The target is a fasciclin domain-containing protein from Polaromonas sp.: MLNRRFLIIVTALTALAGCATPSNPVSVADAIAAKPQLSTLSSLLAKSGLADSLKESGPFTVFAPSNEAFAKVPAKIMEGLTSDPAKLKAVLSYHVIAGKLMAADIKNGNSKTVNGASIALAKAGDFVTVEEALVQTPDIRAGNGVVHIVDSVLLPPASR

The starting binder is a nanobody, numbered sequentially along its chain: QVQLQESGGGLVQPGGSLRLSCAASGTSFSRSLMGWYRQAPGKERELVASIFGLGTTIYAESVEGRFTISRDNVKNTLYLQMNSLKPEDTAMYYCRDAYSNSWGQGTQVTVSS

Predicted structure:
């Protein structure tokens, strides 16, 4: 009978560990890092140093291009981004708004990005666009903001 | 409520230097994205530089290499060191807390030719 009391103690400890499953990542950077379809973006955020910055207070809204979105970017443009840290930071910060915009809160018009340039937001029924990109998966919640997966990489006007 | 107070503007000759300061209160300064913006007469307000709480910086191309943004999280003060000033840098300079979208009243920088 002593083994049953010992097993109860062990079971209680394992039950507490099993109840510790978080529903939302702490930051938008963590939410992006947790999604395999965003692995290219996650790697570029780390390379640029923005991954740690996106763990700050926020709130942040990130329009996150999928790996498929990055695959559509011409190779010369990708080489330019990966070889120029300042340009990489400028392009990535164009995907970030300082504020929390759930899909329901998006209105037609321009919003300022962390880059400083504006992006055009539009909503038609359930469809949301950011410049020419379509939001494929809206409202990925994190403790410091929200992530929307988009089907194209956003390029700021100054990099055209 | 967030309050931002700029200082350090003035008249300077081309090639000169100025250091702008922005005293902040009522914000979680050490974790907030802060920035300097400028507006010349008849033009739209534009980003000059931003700095995250942990120190990552973003600069406009027109000022990169000449201007340095920094922050003092003990004094809750944002700085802009402006070197090699040009007449086109003439503008009203504003401090911004981007999270709360709070602005200071501005400080004038004039670079005389």
């Amino acid at each position: 009978m002593l083994n049953r009391r010992f097993l109860i103690i062990v079971t209680a400890l394992t039950a507490l560990a099993g109840c510790a499953t978080p529903s939302n990542p702490v930051s938008v950077a963590d939410a992006i890092a947790a999604k395999p379809q965003l692995s290219t973006l996650s790697s570029l955020l780390a390379k640029s140093g923005l991954a740690d910055s996106l763990k700050e207070s926020g709130p942040f809204t990130v329009f996150a291009p999928s790996n498929e979105a990055f695959a559509k970017v011409p190779a010369k443009i990708m080489e330019g981004l990966t070889s120029d840290p300042a340009k990489l930071k400028a392009v990535l910060s164009y995907h970030v708004i300082a504020g929390k915009l759930m899909a329901a809160d998006i209105k037609n018009g321009n919003s300022k990005t962390v880059n400083g340039a504006s992006i055009a937001l539009a909503k038609a029924g359930d469809f949301v666009t950011v410049e020419e990109a379509l939001v494929q998966t809206p409202d990925i919640r994190a403790g410091n903001g929200v992530v929307h997966i988009v089907d194209s990489v956003l390029l700021p006007p100054a990099s055209r | 409520q967030v309050q931002l107070q700029e200082s350090g503007g003035g008249l300077v000759q081309p090639g000169g230097s100025l250091r702008l300061s922005c005293a902040a209160s009522g914000t979680s300064f050490s974790r907030s994205l802060m920035g300097w913006y400028r507006q010349a007469p008849g033009k739209e307000r534009e980003l000059v530089a931003s700095i995250f709480g942990l120190g990552t910086t973003i600069y406009a191309e027109s000022v990169e290499g000449r201007f340095t943004i920094s922050r003092d999280n003990v004094k809750n003060t944002l700085y802009l060191q402006m070197n090699s000033l040009k007449p086109e840098d003439t503008a009203m300079y504003y401090c911004r807390d981007a999270y709360s979208n709070s602005w200071g009243q501005g400080t004038q920088v004039t670079v005389s030719s």

All structures and binding effects here come from computation, not experiment.

What does p.Arg31Ser/p.Leu54Ile/p.Thr57Ile do to the starting design, our first incumbent? In CDR1, Arg31 hydrogen-bonds to the backbone of target Lys55. In CDR2, Leu54 rests against target Asp52 and Glu56, and the backbones of Leu54 and Thr57 bond to target Glu56 and Lys89, respectively. Predicted binding is much weaker. No reliable pose emerges, and the blame cannot be pinned on any one mutation.

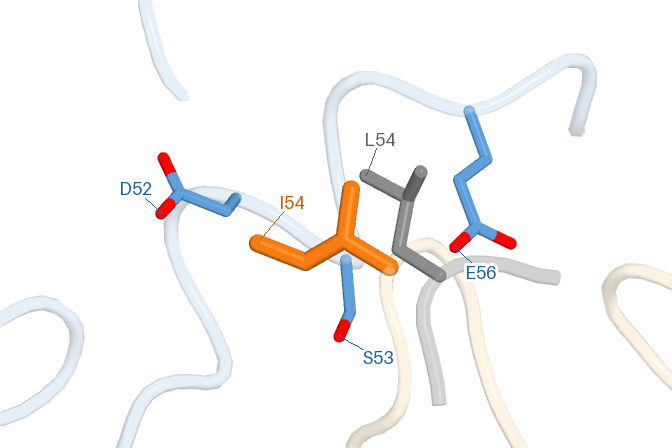
Binder p.Leu54Ile is overlaid on the incumbent's pose near target Asp52, Ser53 and Glu56, with the old side chain gray, the new one orange and the target blue. Dashes in these pictures mark polar contacts in a single prediction; a bond that most other predictions lack is treated as absent in the text.

What about p.Thr56Tyr, at a CDR2 threonine that hydrogen-bonds to Ser53 in a target helix? This design is far less likely to bind, by the model, which cannot place it with confidence. Tyrosine keeps a hydroxyl but holds it much farther out, probably too far for the same bond.

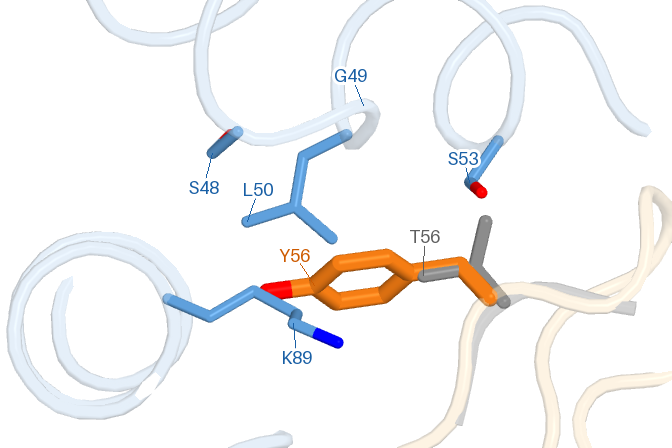
Binder p.Thr56Tyr is overlaid on the incumbent's pose near target Gly49, Leu50, Ser53 and Lys89.

How does p.Phe52Tyr fare? The CDR2 residue Phe52 nestles among target Leu50, Ser53, Glu56, Phe60 and Val114. The design is expected to be a much weaker binder, with no dependable pose. This largely hydrophobic pocket seems to want a snug, nonpolar ring, and the added hydroxyl may lack room or a partner.

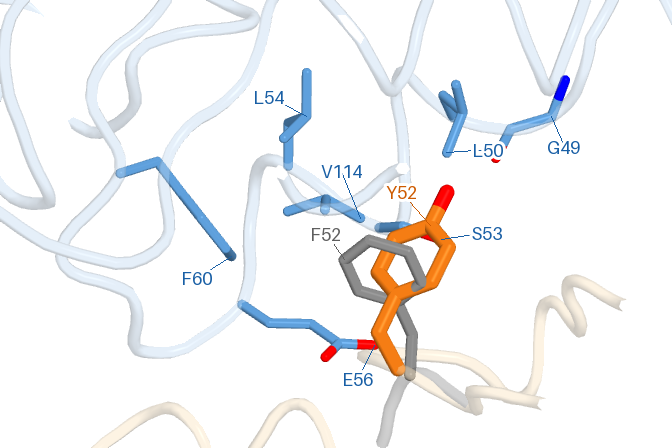
Binder p.Phe52Tyr is overlaid on the incumbent's pose among target Leu50, Ser53, Glu56, Phe60 and Val114.

What happens with p.Arg31Gly, which removes the side chain that bonds to the backbone of target Lys55? Predicted binding is much stronger, and this becomes the incumbent. Gly31 only grazes target Ser57, but contacts appear elsewhere: the binder's framework Tyr37 and CDR3 Arg96 meet target Lys112, and its Tyr99 hydrogen-bonds to the backbone of target Pro59. The nanobody may be settling slightly differently, though the local contacts do not say why.

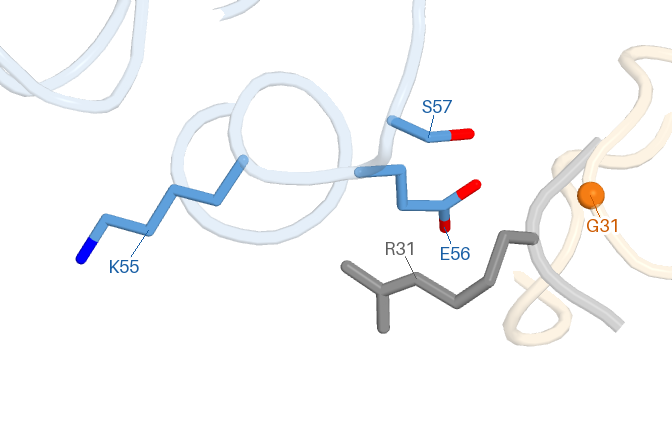
Binder p.Arg31Gly is shown beside target Lys55, Glu56 and Ser57.

And p.Phe52Glu, which puts an acid where the ring meets target Leu50, Phe60 and Val114? Predicted binding is far weaker, and the pose is uncertain. Burying a charge among hydrophobic residues is costly, and nearby target Glu56 probably repels it.

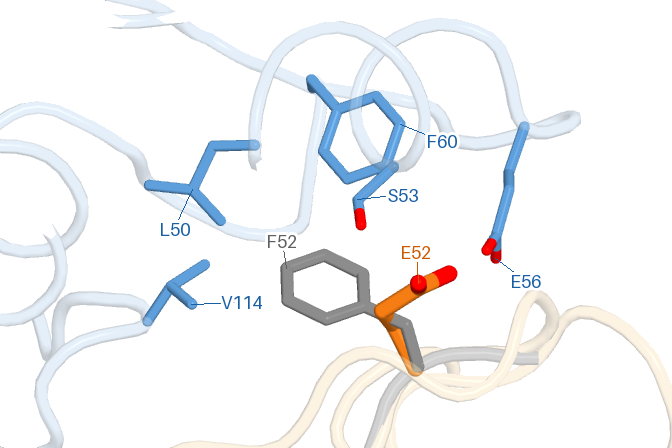
Binder p.Phe52Glu is overlaid on the incumbent's pose among target Leu50, Ser53, Glu56, Phe60 and Val114.

What comes of p.Leu33Met/p.Phe52His/p.Tyr99Phe? Leu33 in CDR1 leans on target Val114, Phe52 fills its pocket, and Tyr99 in CDR3 lies against target Gly58, Pro59 and Ala98 while bonding to the Pro59 backbone. By the model, this design is much less likely to bind, and it finds no convincing pose. The polar histidine is a natural suspect, given the earlier results at position 52, but it is not tested alone.

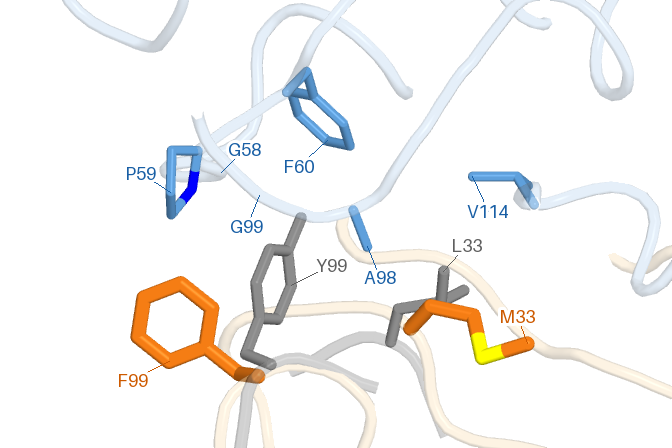
Binder p.Leu33Met/p.Tyr99Phe is overlaid on the incumbent's pose near target Gly58, Pro59, Phe60, Ala98 and Val114.

How does p.Leu54Arg compare, at a leucine that touches target Glu56 and bonds to it through the backbone? The design is expected to be a stronger binder and takes over as incumbent. Arg54 keeps both interactions. No salt bridge appears, but a positive charge plausibly suits the acidic neighborhood of target Asp52 and Glu56.

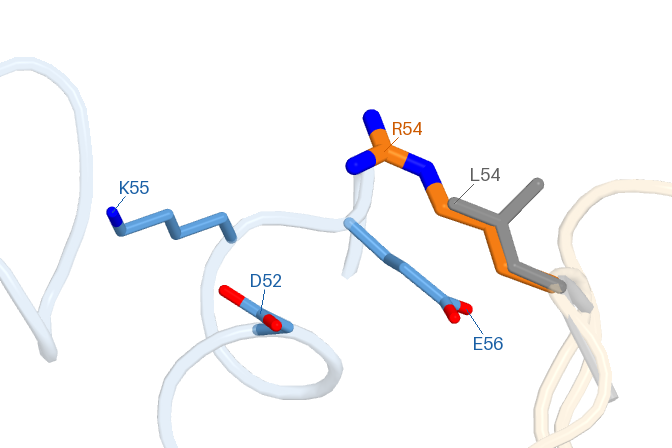
Binder p.Leu54Arg is shown near target Asp52, Lys55 and Glu56.

What is the effect of p.Ser28Asp/p.Gly31Lys/p.Tyr99Phe? In CDR1, Ser28 has no consistent contact and Gly31 brushes target Ser57, while Tyr99 lies on the target's Pro59 loop and bonds to its backbone. Predicted binding is stronger, so all three mutations join the incumbent. Asp28 and Lys31 add no contacts. Phe99 gives up the hydrogen bond but reaches target Phe60 as well as Gly58, Pro59 and Ala98. Better hydrophobic packing may be the reason, although the credit cannot be divided.

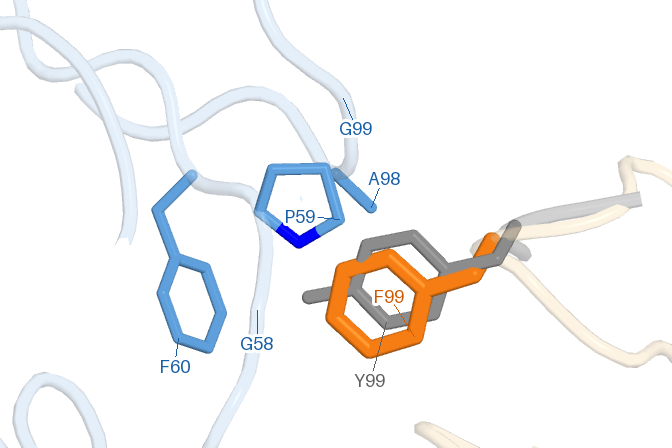
Binder p.Tyr99Phe is shown against target Gly58, Pro59, Phe60 and Ala98.

Where does p.Phe52Tyr/p.Gly53Tyr/p.Thr57Val lead? Besides the pocket ring, it alters Gly53 and Thr57, whose backbones bond to target Glu56 and Lys89, respectively. The design is expected to be a far weaker binder and cannot be positioned reliably. Tyr52 was already damaging alone and could account for this, leaving the other two mutations unjudged.

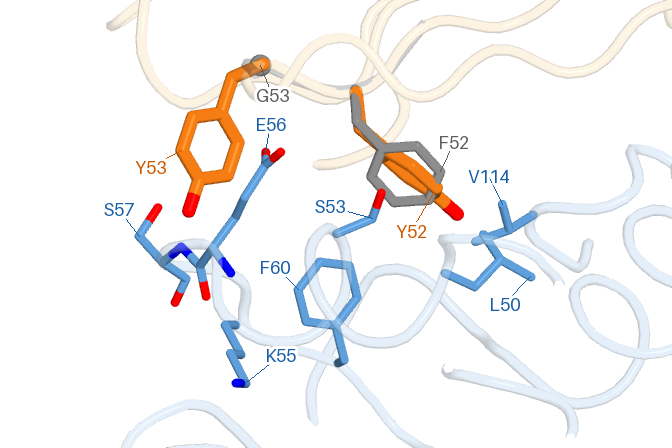
Binder p.Phe52Tyr/p.Gly53Tyr is overlaid on the incumbent's pose near target Leu50, Ser53, Glu56, Phe60 and Val114.

What does p.Phe99Leu do to the contact with target Gly58, Pro59, Phe60 and Ala98? Predicted binding is much weaker. Leu99 only skims Gly58 and Pro59 and loses the rest. Leucine is hydrophobic too, so this patch probably needs the reach and flat face of a suitably sized ring.

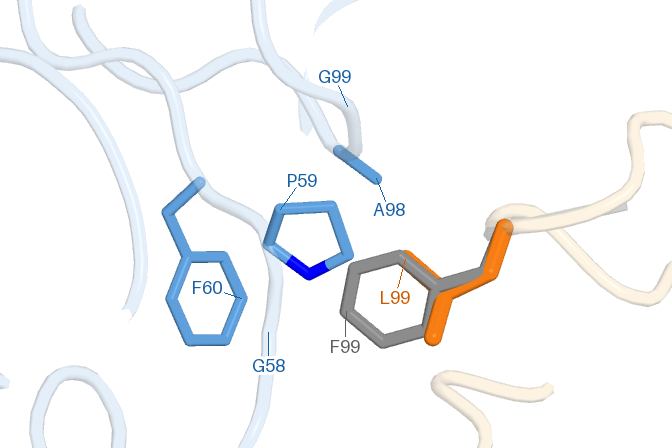
Binder p.Phe99Leu is shown near target Gly58, Pro59, Phe60 and Ala98.

How does the same swap, p.Phe52Leu, play out in the pocket lined by target Leu50, Phe60 and Val114? The model makes this design far less likely to bind and offers no trustworthy pose. Being nonpolar is apparently not enough: the pocket seems to need phenylalanine's size and shape as well.

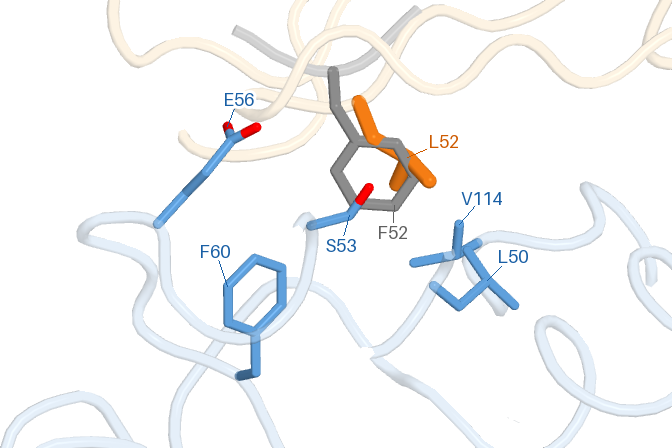
Binder p.Phe52Leu is overlaid on the incumbent's pose among target Leu50, Ser53, Glu56, Phe60 and Val114.

What about p.Ser50Tyr, at a CDR2 serine that just reaches target Val114? Predicted binding is weaker. Tyr50 does press against Val114, but the binder's Leu33 loses its hold on that residue, and its Arg96 loses target Lys112. The bulky ring likely gains its contact by displacing others.

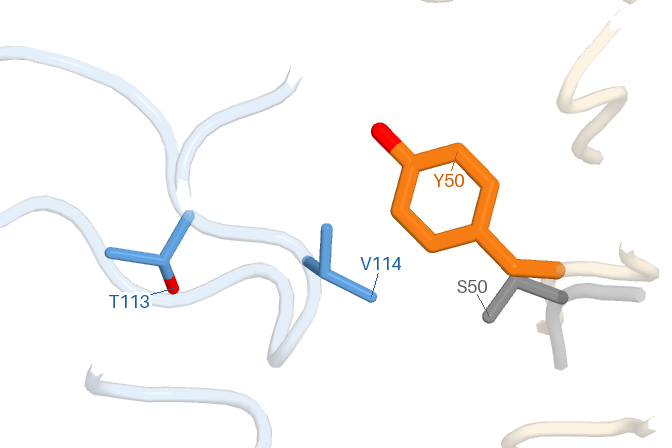
Binder p.Ser50Tyr is shown beside target Thr113 and Val114.

What follows from p.Lys31Arg/p.Gly53Ala/p.Ala98Gly? Lys31 brushes target Ser57, the Gly53 backbone bonds to target Glu56, and the binder's Ala98 in CDR3 lightly touches the target's own Ala98. Predicted binding is essentially unchanged, and the incumbent stays. The contacts are the same too, suggesting that position 53 has room for a methyl group. Arg31 returns without its original bond to target Lys55, so arginine itself may not have been the starting design's handicap.

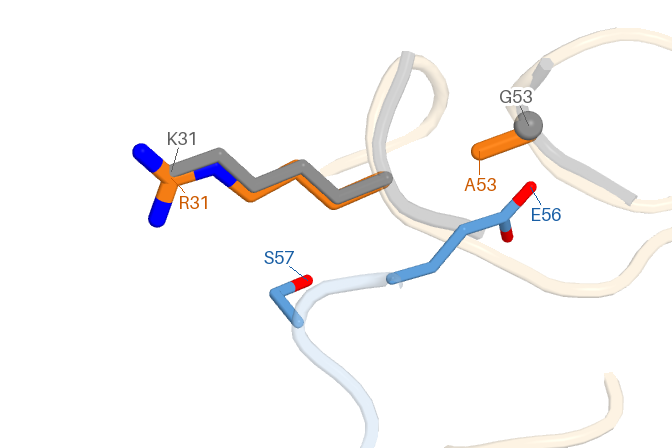
Binder p.Lys31Arg/p.Gly53Ala is shown near target Glu56 and Ser57.

How does p.Phe99Trp, a larger aromatic, fare on target Gly58, Pro59, Phe60 and Ala98? It is expected to be a much weaker binder. Trp99 touches the same residues, so the contacts do not explain the drop. The double ring may simply fit this patch less well than a single one.

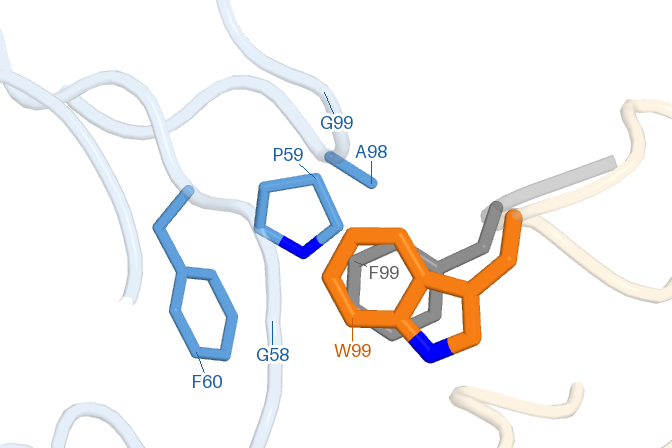
Binder p.Phe99Trp is shown against target Gly58, Pro59, Phe60 and Ala98.

And p.Thr57Ala, which trims a residue whose backbone bonds to target Lys89? By the model, it is about as likely to bind as the incumbent, which is retained. Ala57 keeps the bond, so the threonine side chain probably contributes little.

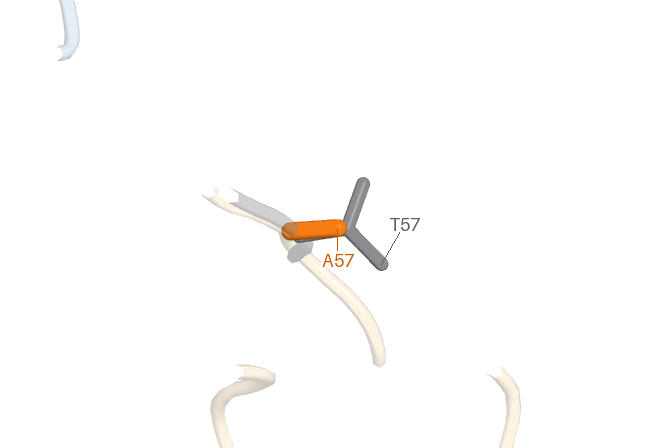
Binder p.Thr57Ala is shown with no target residue close enough to draw.

The best design overall carries p.Ser28Asp/p.Arg31Lys/p.Leu54Arg/p.Tyr99Phe. It has a confidently modelled interface and much stronger predicted binding than the start.

Its sequence is: QVQLQESGGGLVQPGGSLRLSCAASGTDFSKSLMGWYRQAPGKERELVASIFGRGTTIYAESVEGRFTISRDNVKNTLYLQMNSLKPEDTAMYYCRDAFSNSWGQGTQVTVSS

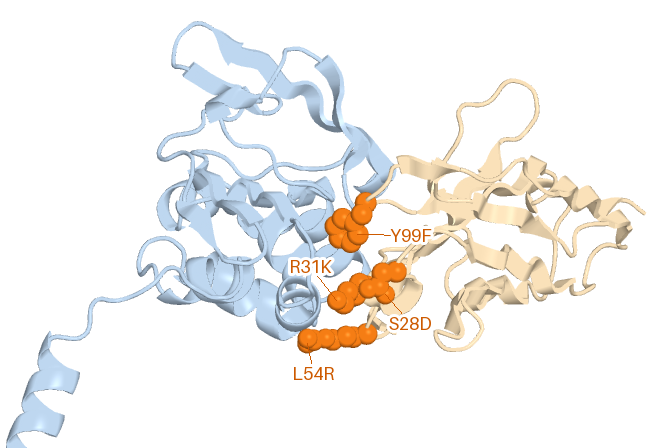
The final complex shows the target in pale blue and the binder in pale orange, with side chains that differ from the start as orange spheres.

For this target, the predictions favor two phenylalanines on the binder. Phe52 fills the pocket formed by target Leu50, Ser53, Glu56, Phe60 and Val114, and every replacement tried there gives a much poorer design. Phe99 covers target Gly58, Pro59, Phe60 and Ala98, where tyrosine is workable but leucine and tryptophan are strongly disfavored.

Around them, the predictions favor keeping CDR2's hydrogen bonds: from the backbone at 53 and 54 to target Glu56, from the backbone at 57 to target Lys89, and from the small, polar Thr56 to target Ser53. Arginine is preferred to leucine at 54, beside the target's acidic residues, while positions 31 and 57 allow some variety. The binder's Leu33, Leu47 and Ile58 add packing against target Val114, Gly116 and Lys89, respectively, and its Tyr37 and Arg96 meet target Lys112. The changes to avoid, by the model, are a bulky ring at 50 or 56, a smaller or larger side chain at 99, and any added polarity or lost bulk at 52.